# Reading side-chain replacements in an antibody Fv against phosphoribosylglycinamide formyltransferase

The target is phosphoribosylglycinamide formyltransferase from a Bacillota bacterium.

Target sequence: MKKVAVLVSGGGSNLQALIDAVKAGEIPARISLVISNKPEVYALERAAQAGIPGVVIPTKNRSREEYSRQILDKLQSEEIDLVCLAGFTRILAPLIPQAYPERILNVHPSLLPAFGGEGMYGLRVHQAVLESGTKFTGATVHLVTAETDRGPIVCQDIVKINDDDTPETLARRVLEIEHRIYPQALKILAEGRLKIKGFRTWCQEYYK

Starting Fv, with VH and VL each numbered sequentially: VH: EVQLVQSGAEVKKPGASVKVSCKASGYDFTDHAMYWVRQAPGQGLEWIGEIYPNNGSTNFNEKFKSRATLTVDTSTSTAYLELSSLRSEDTAVYYCARGRLLKYWGQGTLVTVSS VL: DIQMTQSPSSLSASVGDRVTITCKASQNVYGVFAWFQQKPGKAPKGLIYSSDKLLSGVPSRFSGSGSGTDFTLTISSLQPEDFATYYCQQYVNYSWTFGQGTKVEIK

A model of the two together, with the target as the first chain:
Amino acid sequence: MKKVAVLVSGGGSNLQALIDAVKAGEIPARISLVISNKPEVYALERAAQAGIPGVVIPTKNRSREEYSRQILDKLQSEEIDLVCLAGFTRILAPLIPQAYPERILNVHPSLLPAFGGEGMYGLRVHQAVLESGTKFTGATVHLVTAETDRGPIVCQDIVKINDDDTPETLARRVLEIEHRIYPQALKILAEGRLKIKGFRTWCQEYYK
Amino acid sequence: EVQLVQSGAEVKKPGASVKVSCKASGYDFTDHAMYWVRQAPGQGLEWIGEIYPNNGSTNFNEKFKSRATLTVDTSTSTAYLELSSLRSEDTAVYYCARGRLLKYWGQGTLVTVSS
Amino acid sequence: DIQMTQSPSSLSASVGDRVTITCKASQNVYGVFAWFQQKPGKAPKGLIYSSDKLLSGVPSRFSGSGSGTDFTLTISSLQPEDFATYYCQQYVNYSWTFGQGTKVEIK
């Protein structure tokens, strides 16, 4: 069974969505490790309640290369096959995507490539979306690569913006989409069905 | 404790196929990938491929992809390597090993290919 | 494929000697790198993973170092049970390759 590590920095609602889908038998993988860069975050409590080992690898007072090396060492000692970033707020050094090519997923609360980039996280994304006047937003699950600012998109889905939306109400509806498409993306990756050409991806039927 | 017990030595003619078994015990067979590695006489180690017993998914060294088949029987906790179209350079000891760090190894199976 | 080249191919040493074996990868392997020991007639045994981490139960006289393309296994004080052949390995993403081996023989 493929082993999944989930990297977190906070509440871990996407971690919980992945845990629930695995427990329901929807994903042919096991979440065997949760890594947080901060102590005492709720995501570690979610891991403990699910019987999943949780560890803290602090990023404070360490260079990006130092904490990325420690994360990589832990991933390898736990024999991790796949990695999910779920509200992990630090940039990983290239050595991790280079050791896990096409094996790292991230979720972003917009229709990438729109509303991504520096400073685009949390409510800031939804505020920018509303201020732009666009009628649709959504969430994107994509591969993390060493050689680009963005990787190929695996799953993406839309949310229609209501006339009375605030950043907070929009965020709540987008988060519901994230919780649905992130397990879908992990399932595709765990089943070995993902085909990649450049930035394009598609699902392939199981070879038999 | 974790044990991997392989099938006995085989002698084959060129062009034949061989099927090597690896019976696992001491752990939940579906929880860990099984790896196959070979070693020709007096030579180093060569990775053949891996299989995930829970769903049968595989990855191969490209050198072997057209001739190697990896399967599992979860009811007997047994992994299988089948290598077809054998040549004399396929003479080697074939090992199964558990886990990405190759921590647990079978005892090896000598396959001799001779005309 | 990533080629792994060990040096030397063999060496003779005495009990108590410090032994150093090197391995060069044809391209950066990002520290996704291991060392194995093999005695005649036996399966290989893992020693080092992630370039410098000891596997459980491996004596502390074994150490690994290096990064990028250049890696070293050191045995600080050779013991009788350490006469064996040693292999390096890169295990980046399903493209695993091993070095050709270094035989450590009694002098």

Every structure here, and every gain, loss or tie in binding, is computed rather than measured.

## 1. VH position 57

The variant with glutamate in place of VH Ser57 probably binds less strongly than the starting design, our first template. This CDR-H2 serine only grazes the target's Lys2. A carboxylate might seem a natural partner for lysine, but the variant has no dependable modelled pose, and the contacts do not explain why. The serine stays.

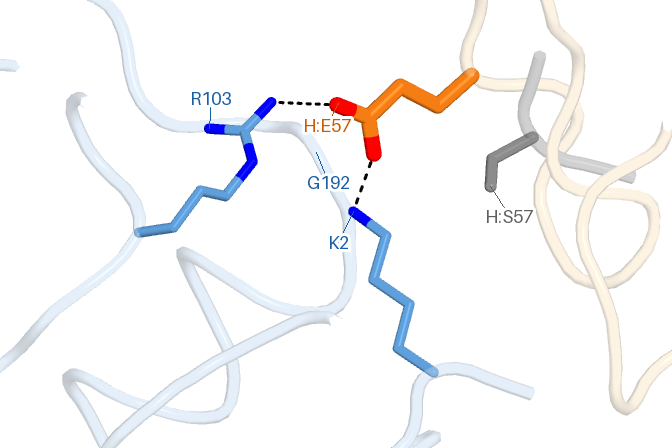
Glutamate in place of VH Ser57 near target Lys2 and Arg103, with the old side chain gray, the new one orange and target residues blue. In every panel, a dashed line is a polar contact in that particular model; a bond that most other predictions lack is treated as absent in the text.

## 2. VL positions 51 and 92

With glutamate in place of VL Ser51 and tyrosine in place of VL Val92, the binder is predicted to grip the target worse. The original residues just brush the target's Arg69 and Gln98, respectively. Both replacements add bulk, possibly more than fits, but the variant's pose is uncertain and neither can be singled out. Both are dropped.

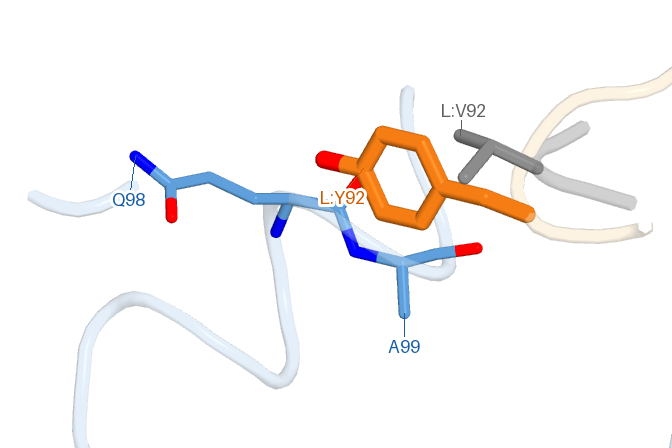
Tyrosine in place of VL Val92, with target Gln98 and Ala99.

## 3. VL positions 30 and 50

Should serine in place of VL Tyr30 and glutamine in place of VL Ser50 be adopted, the target is expected to be held more weakly. Both original residues hydrogen-bond through their backbones to the target's Arg69. The tyrosine also rests against target Gln98, and the serine bonds to target Gln76. No reliable pose emerges; losing the ring or crowding the serine's site could be responsible. The template stands.

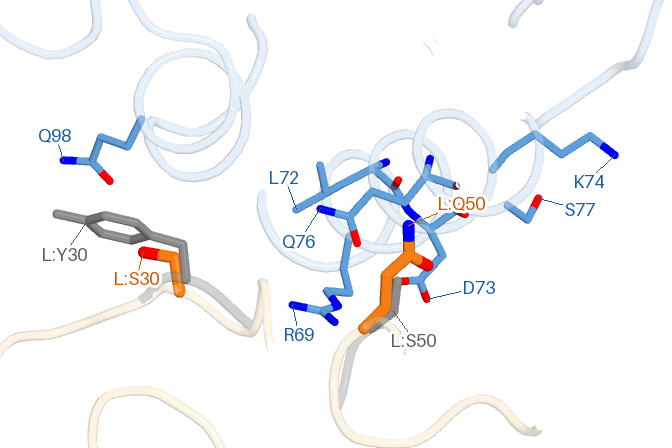
Serine in place of VL Tyr30 and glutamine in place of VL Ser50, overlaid on the earlier pose near target Arg69, Gln76 and Gln98.

## 4. VH position 31

Following threonine in place of VH Asp31, predicted affinity decreases relative to the template. The CDR-H1 aspartate forms a salt bridge with the target's Arg30. Neutral threonine cannot, which plausibly explains the decline, although its own placement is unresolved. Aspartate is retained.

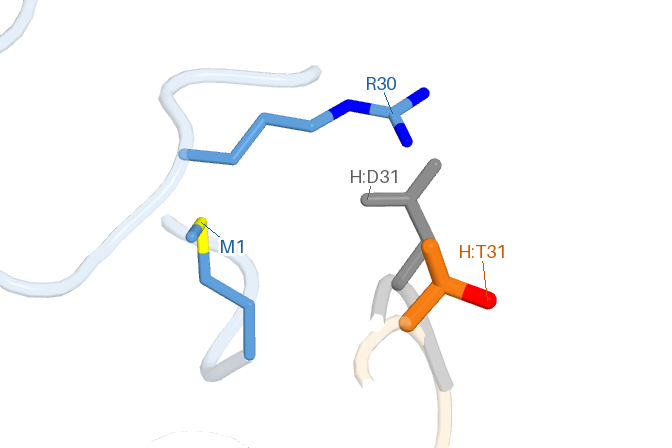
Threonine in place of VH Asp31, with target Met1 and Arg30.

## 5. VL position 30

The variant with phenylalanine in place of VL Tyr30 probably binds about as strongly. This CDR-L1 residue keeps its contact with the target's Gln98 and adds Leu95, while its backbone bond to Arg69 disappears. The tyrosine hydroxyl therefore seems dispensable. A tie leaves the template unchanged.

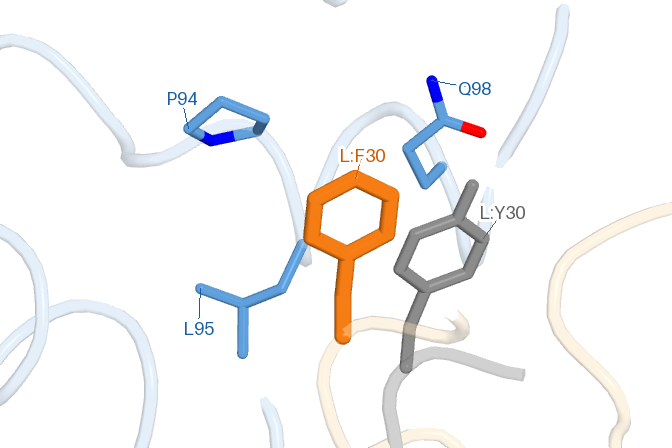
Phenylalanine in place of VL Tyr30, beside target Pro94, Leu95 and Gln98.

## 6. VL position 30

With arginine in place of VL Tyr30, the modelled grip is worse. The ring that lies against the target's Gln98 gives way to a flexible, charged chain with no settled pose. Positive charge may be unwelcome near the target's nonpolar Leu95 and basic Arg69. The replacement is discarded.

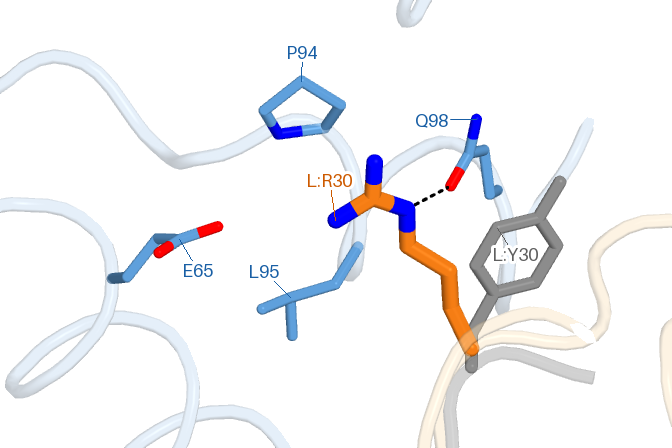
Arginine in place of VL Tyr30, with target Glu65, Leu95 and Gln98.

## 7. VL position 95

Should proline in place of VL Ser95 be adopted, the target is predicted to be held more tightly. Neither residue makes lasting contact with it, so the effect appears indirect: proline restricts the backbone and may steady CDR-L3.

Elsewhere, VL Val92 now meets the target's Ala99, VH Arg100 gains a salt bridge with target Asp81, and the VH Leu101 backbone bonds to target Glu79. VH Tyr52 stops packing against Asp81. This variant becomes the template.

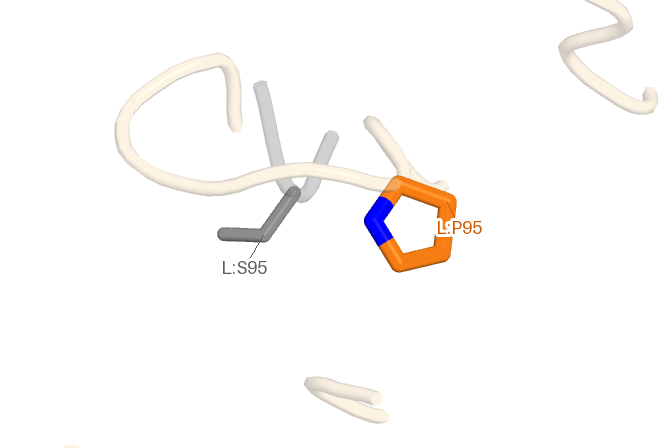
Proline in place of VL Ser95, with no target residue near enough to draw.

## 8. VH position 101 and VL position 92

Following threonine in place of VH Leu101 and isoleucine in place of VL Val92, computed affinity falls sharply against the new template. The leucine lies against the target's Glu79 and bonds to it through the backbone, while the valine touches target Ala99. Shortening one or enlarging the other could spoil the fit, but there is no trustworthy pose to consult. Neither is kept.

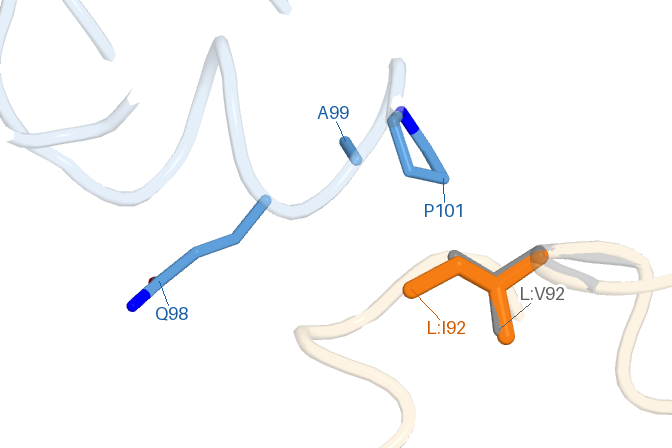
Isoleucine in place of VL Val92, overlaid on the earlier pose near target Gln98, Ala99 and Pro101.

## 9. VH position 98

The variant with tyrosine in place of VH Arg98 probably binds far less strongly. The arginine has no persistent target contact, and the variant cannot be placed with confidence, so contacts offer no explanation. Arginine at the base of CDR-H3 often supports the loop's shape, and may do so here. It stays.

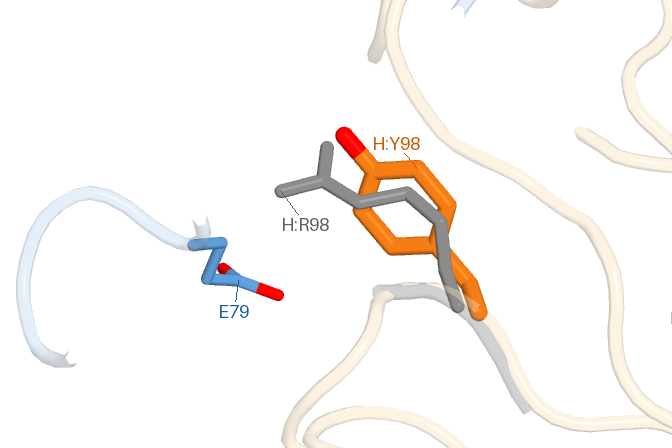
Tyrosine in place of VH Arg98, with target Glu79.

## 10. VH position 101

With phenylalanine in place of VH Leu101, the binder is expected to grip much worse. Leucine fits against the target's Glu79, whereas the variant finds no convincing pose. Both side chains are hydrophobic, which suggests that size and shape matter at this CDR-H3 position. Leucine remains.

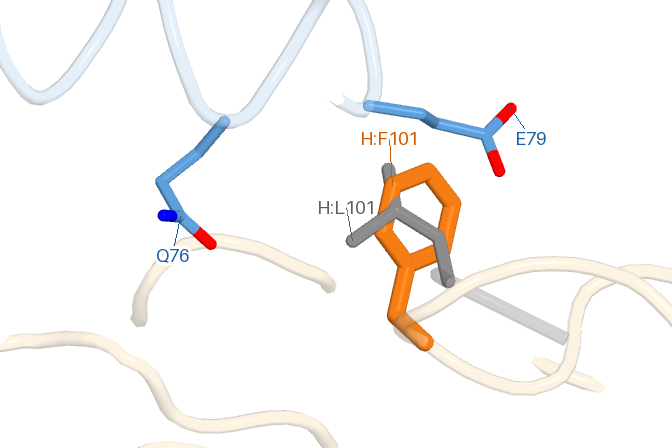
Phenylalanine in place of VH Leu101, near target Gln76 and Glu79.

## 11. VH position 56 and VL position 49

Should leucine in place of VH Gly56 and isoleucine in place of VL Tyr49 be adopted, the predicted hold will be much weaker. The CDR-H2 glycine makes no stable target contact, while the framework tyrosine leans on the target's Ser77. The new pose is indeterminate. Lost backbone freedom or a lost aromatic face could each contribute, and both replacements are set aside.

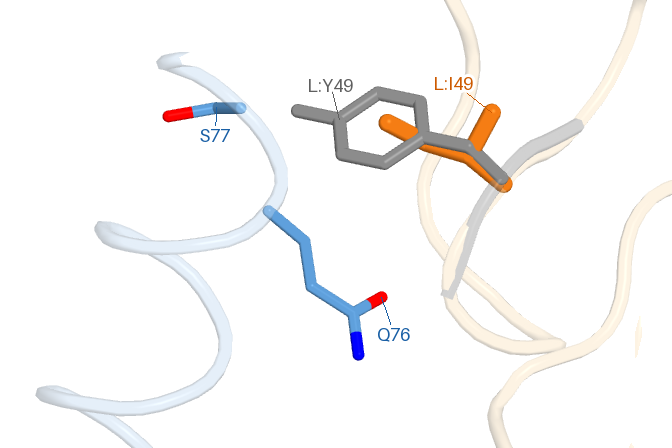
Isoleucine in place of VL Tyr49, overlaid on the earlier pose beside target Gln76 and Ser77.

## 12. VH position 31 and VL position 30

Following glutamate in place of VH Asp31 and valine in place of VL Tyr30, predicted affinity increases greatly. Glutamate preserves the salt bridge to the target's Arg30, though not aspartate's packing against it. Where the template's tyrosine touches only target Gln98, valine meets Leu95, Gln98 and Ala99, and its backbone bonds to Arg69. VL Ser50 also gains a hydrogen bond to target Asp73.

A compact nonpolar side chain may let CDR-L1 settle closer to these helical residues, but neither replacement is tested alone, so the gain belongs to the pair. Both enter the template.

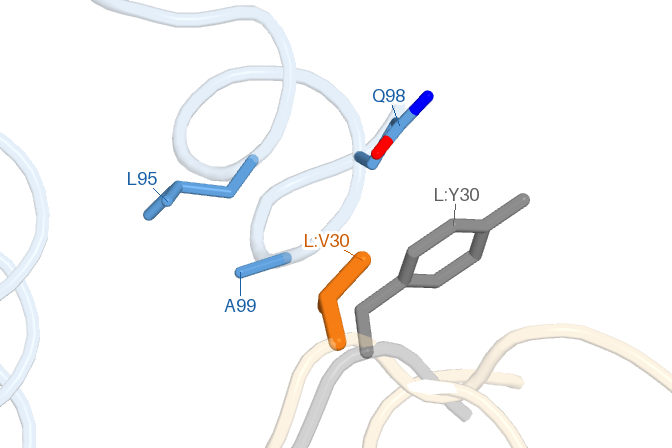
Valine in place of VL Tyr30, with target Leu95, Gln98 and Ala99.

## 13. VH position 52 and VL position 92

The variant with serine in place of VH Tyr52 and phenylalanine in place of VL Val92 probably binds much less strongly. The CDR-H2 tyrosine covers the target's Met1, Lys2 and Asp81, hydrogen-bonding to the last. Serine is too short to do all this, and phenylalanine may crowd target Ala99. With the pose in doubt, these remain conjectures. The template is unchanged.

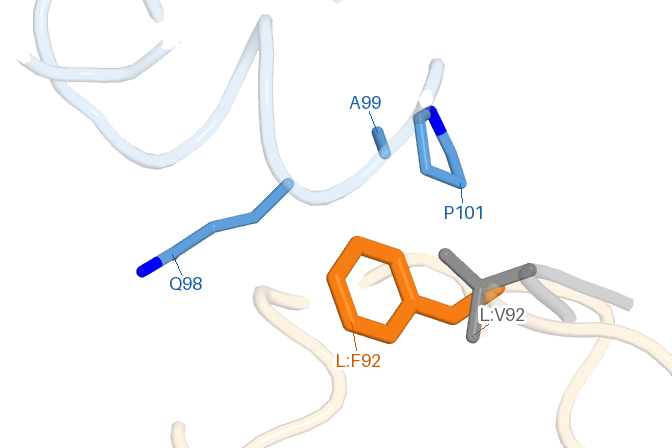
Phenylalanine in place of VL Val92, near target Gln98, Ala99 and Pro101.

## 14. VH positions 52 and 101

With aspartate in place of VH Tyr52 and valine in place of VH Leu101, the computed grip is far worse. Aspartate removes the ring and could bring negative charge toward the target's Asp81, while valine shortens the side chain resting on target Glu79. No credible pose separates these effects, and neither replacement is carried forward.

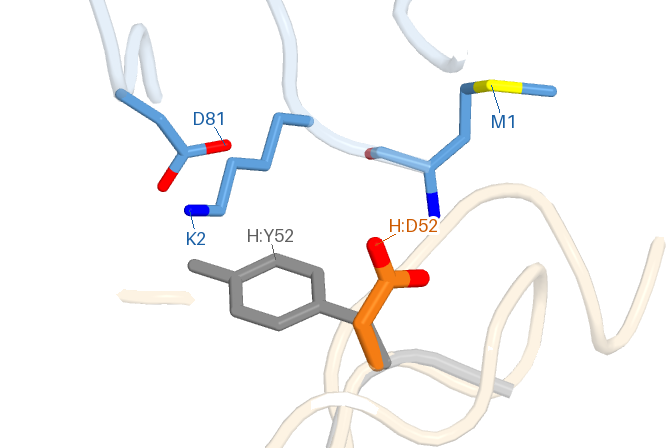
Aspartate in place of VH Tyr52, overlaid on the earlier pose with target Met1, Lys2 and Asp81.

## 15. VL position 31

Should tyrosine in place of VL Gly31 be adopted, the target is expected to be held more tightly. Glycine hardly reaches the target's Arg69, whereas tyrosine lies against both Arg69 and Leu72. An aromatic ring suits arginine's long, flat-ended side chain and leucine's hydrocarbon, so it probably fills unused space along this helix.

VH Glu31 also gains packing against target Arg30. VL Lys53 comes close to the like-charged Arg69, a possible cost. The tyrosine joins the template.

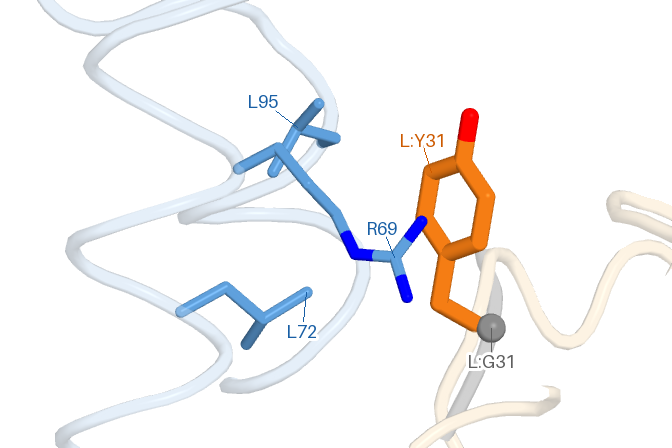
Tyrosine in place of VL Gly31, with target Arg69, Leu72 and Leu95.

## 16. VH position 101

Following isoleucine in place of VH Leu101, modelled affinity decreases. Leucine sits against the target's Glu79, but its isomer only skims Gln76 and Glu79. Moving the branch nearer the backbone apparently loosens the fit, consistent with the shape preference suggested by phenylalanine. Leucine is kept.

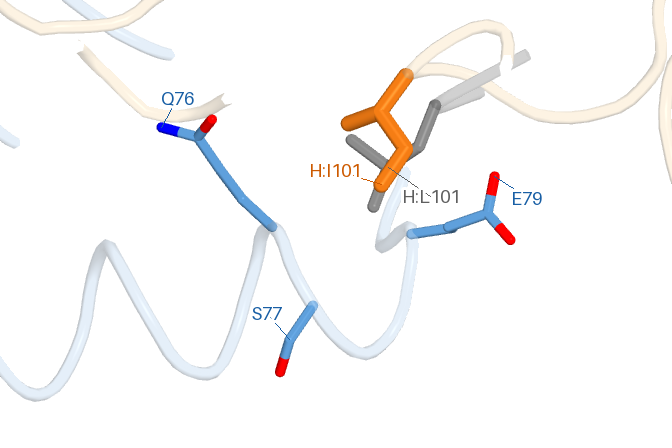
Isoleucine in place of VH Leu101, near target Gln76, Ser77 and Glu79.

## 17. VL position 92

The variant with proline in place of VL Val92 probably binds far less strongly. Both residues touch the target's Ala99 and bond through the backbone to Arg103, so local contacts do not explain the drop. VL Val32 gains contact with target Leu72, but VH Glu31 loses its packing on Arg30 and VL Ser50 its bond to Asp73. Proline may shift how the whole Fv sits. Valine stays.

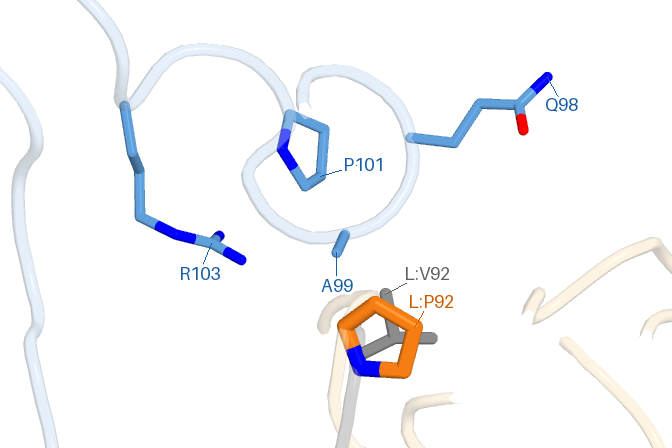
Proline in place of VL Val92, with target Gln98, Ala99, Pro101 and Arg103.

## What the predictions favor

The best design is variant 15, carrying VH Glu31 and VL Val30, Tyr31 and Pro95. It has a confidently modelled interface and is predicted to bind far more strongly than the start.

Final Fv: VH: EVQLVQSGAEVKKPGASVKVSCKASGYDFTEHAMYWVRQAPGQGLEWIGEIYPNNGSTNFNEKFKSRATLTVDTSTSTAYLELSSLRSEDTAVYYCARGRLLKYWGQGTLVTVSS VL: DIQMTQSPSSLSASVGDRVTITCKASQNVVYVFAWFQQKPGKAPKGLIYSSDKLLSGVPSRFSGSGSGTDFTLTISSLQPEDFATYYCQQYVNYPWTFGQGTKVEIK

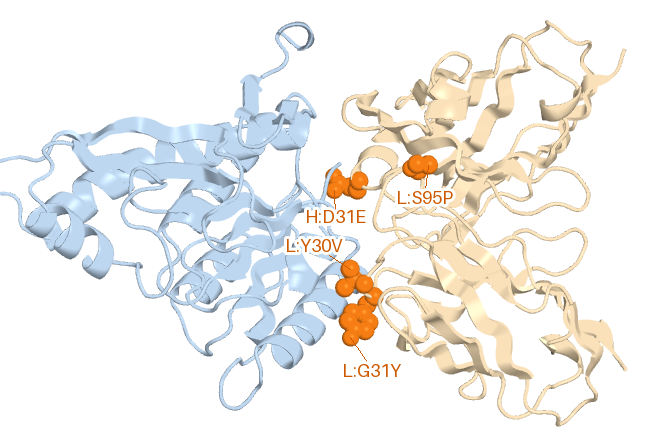
The final complex, with the target pale blue, the binder pale orange and side chains that differ from the start as orange spheres.

VL covers the target's helices. The predictions favor an aromatic ring at VL 31 against Arg69 and Leu72, and compact nonpolar residues at VL 30, 32 and 92 against Leu95, Gln98 and Ala99. Polar partners complete this face: VL Asp52 pairs with target Arg69, VL Ser50 and Lys53 with Asp73, and VL Tyr91 with Gln76, beside VL Tyr49 on Ser77. Proline at VL 95 appears to help without touching the target.

VH mainly engages the target's N-terminus and loops. The favored arrangement has an acid at VH 31 for Arg30, tyrosine at VH 52 over Met1, Lys2 and Asp81, arginine at VH 100 for Asp81, and leucine at VH 101 against Glu79.

The predictions argue against neutralizing VH 31, reshaping VH Leu101, or introducing glutamate at VH 57, tyrosine at VH 98, arginine at VL 30 or proline at VL 92. Larger residues at VL 92 and replacements of VH Tyr52 or VL Tyr49 also warrant caution, although they are tested only alongside other changes.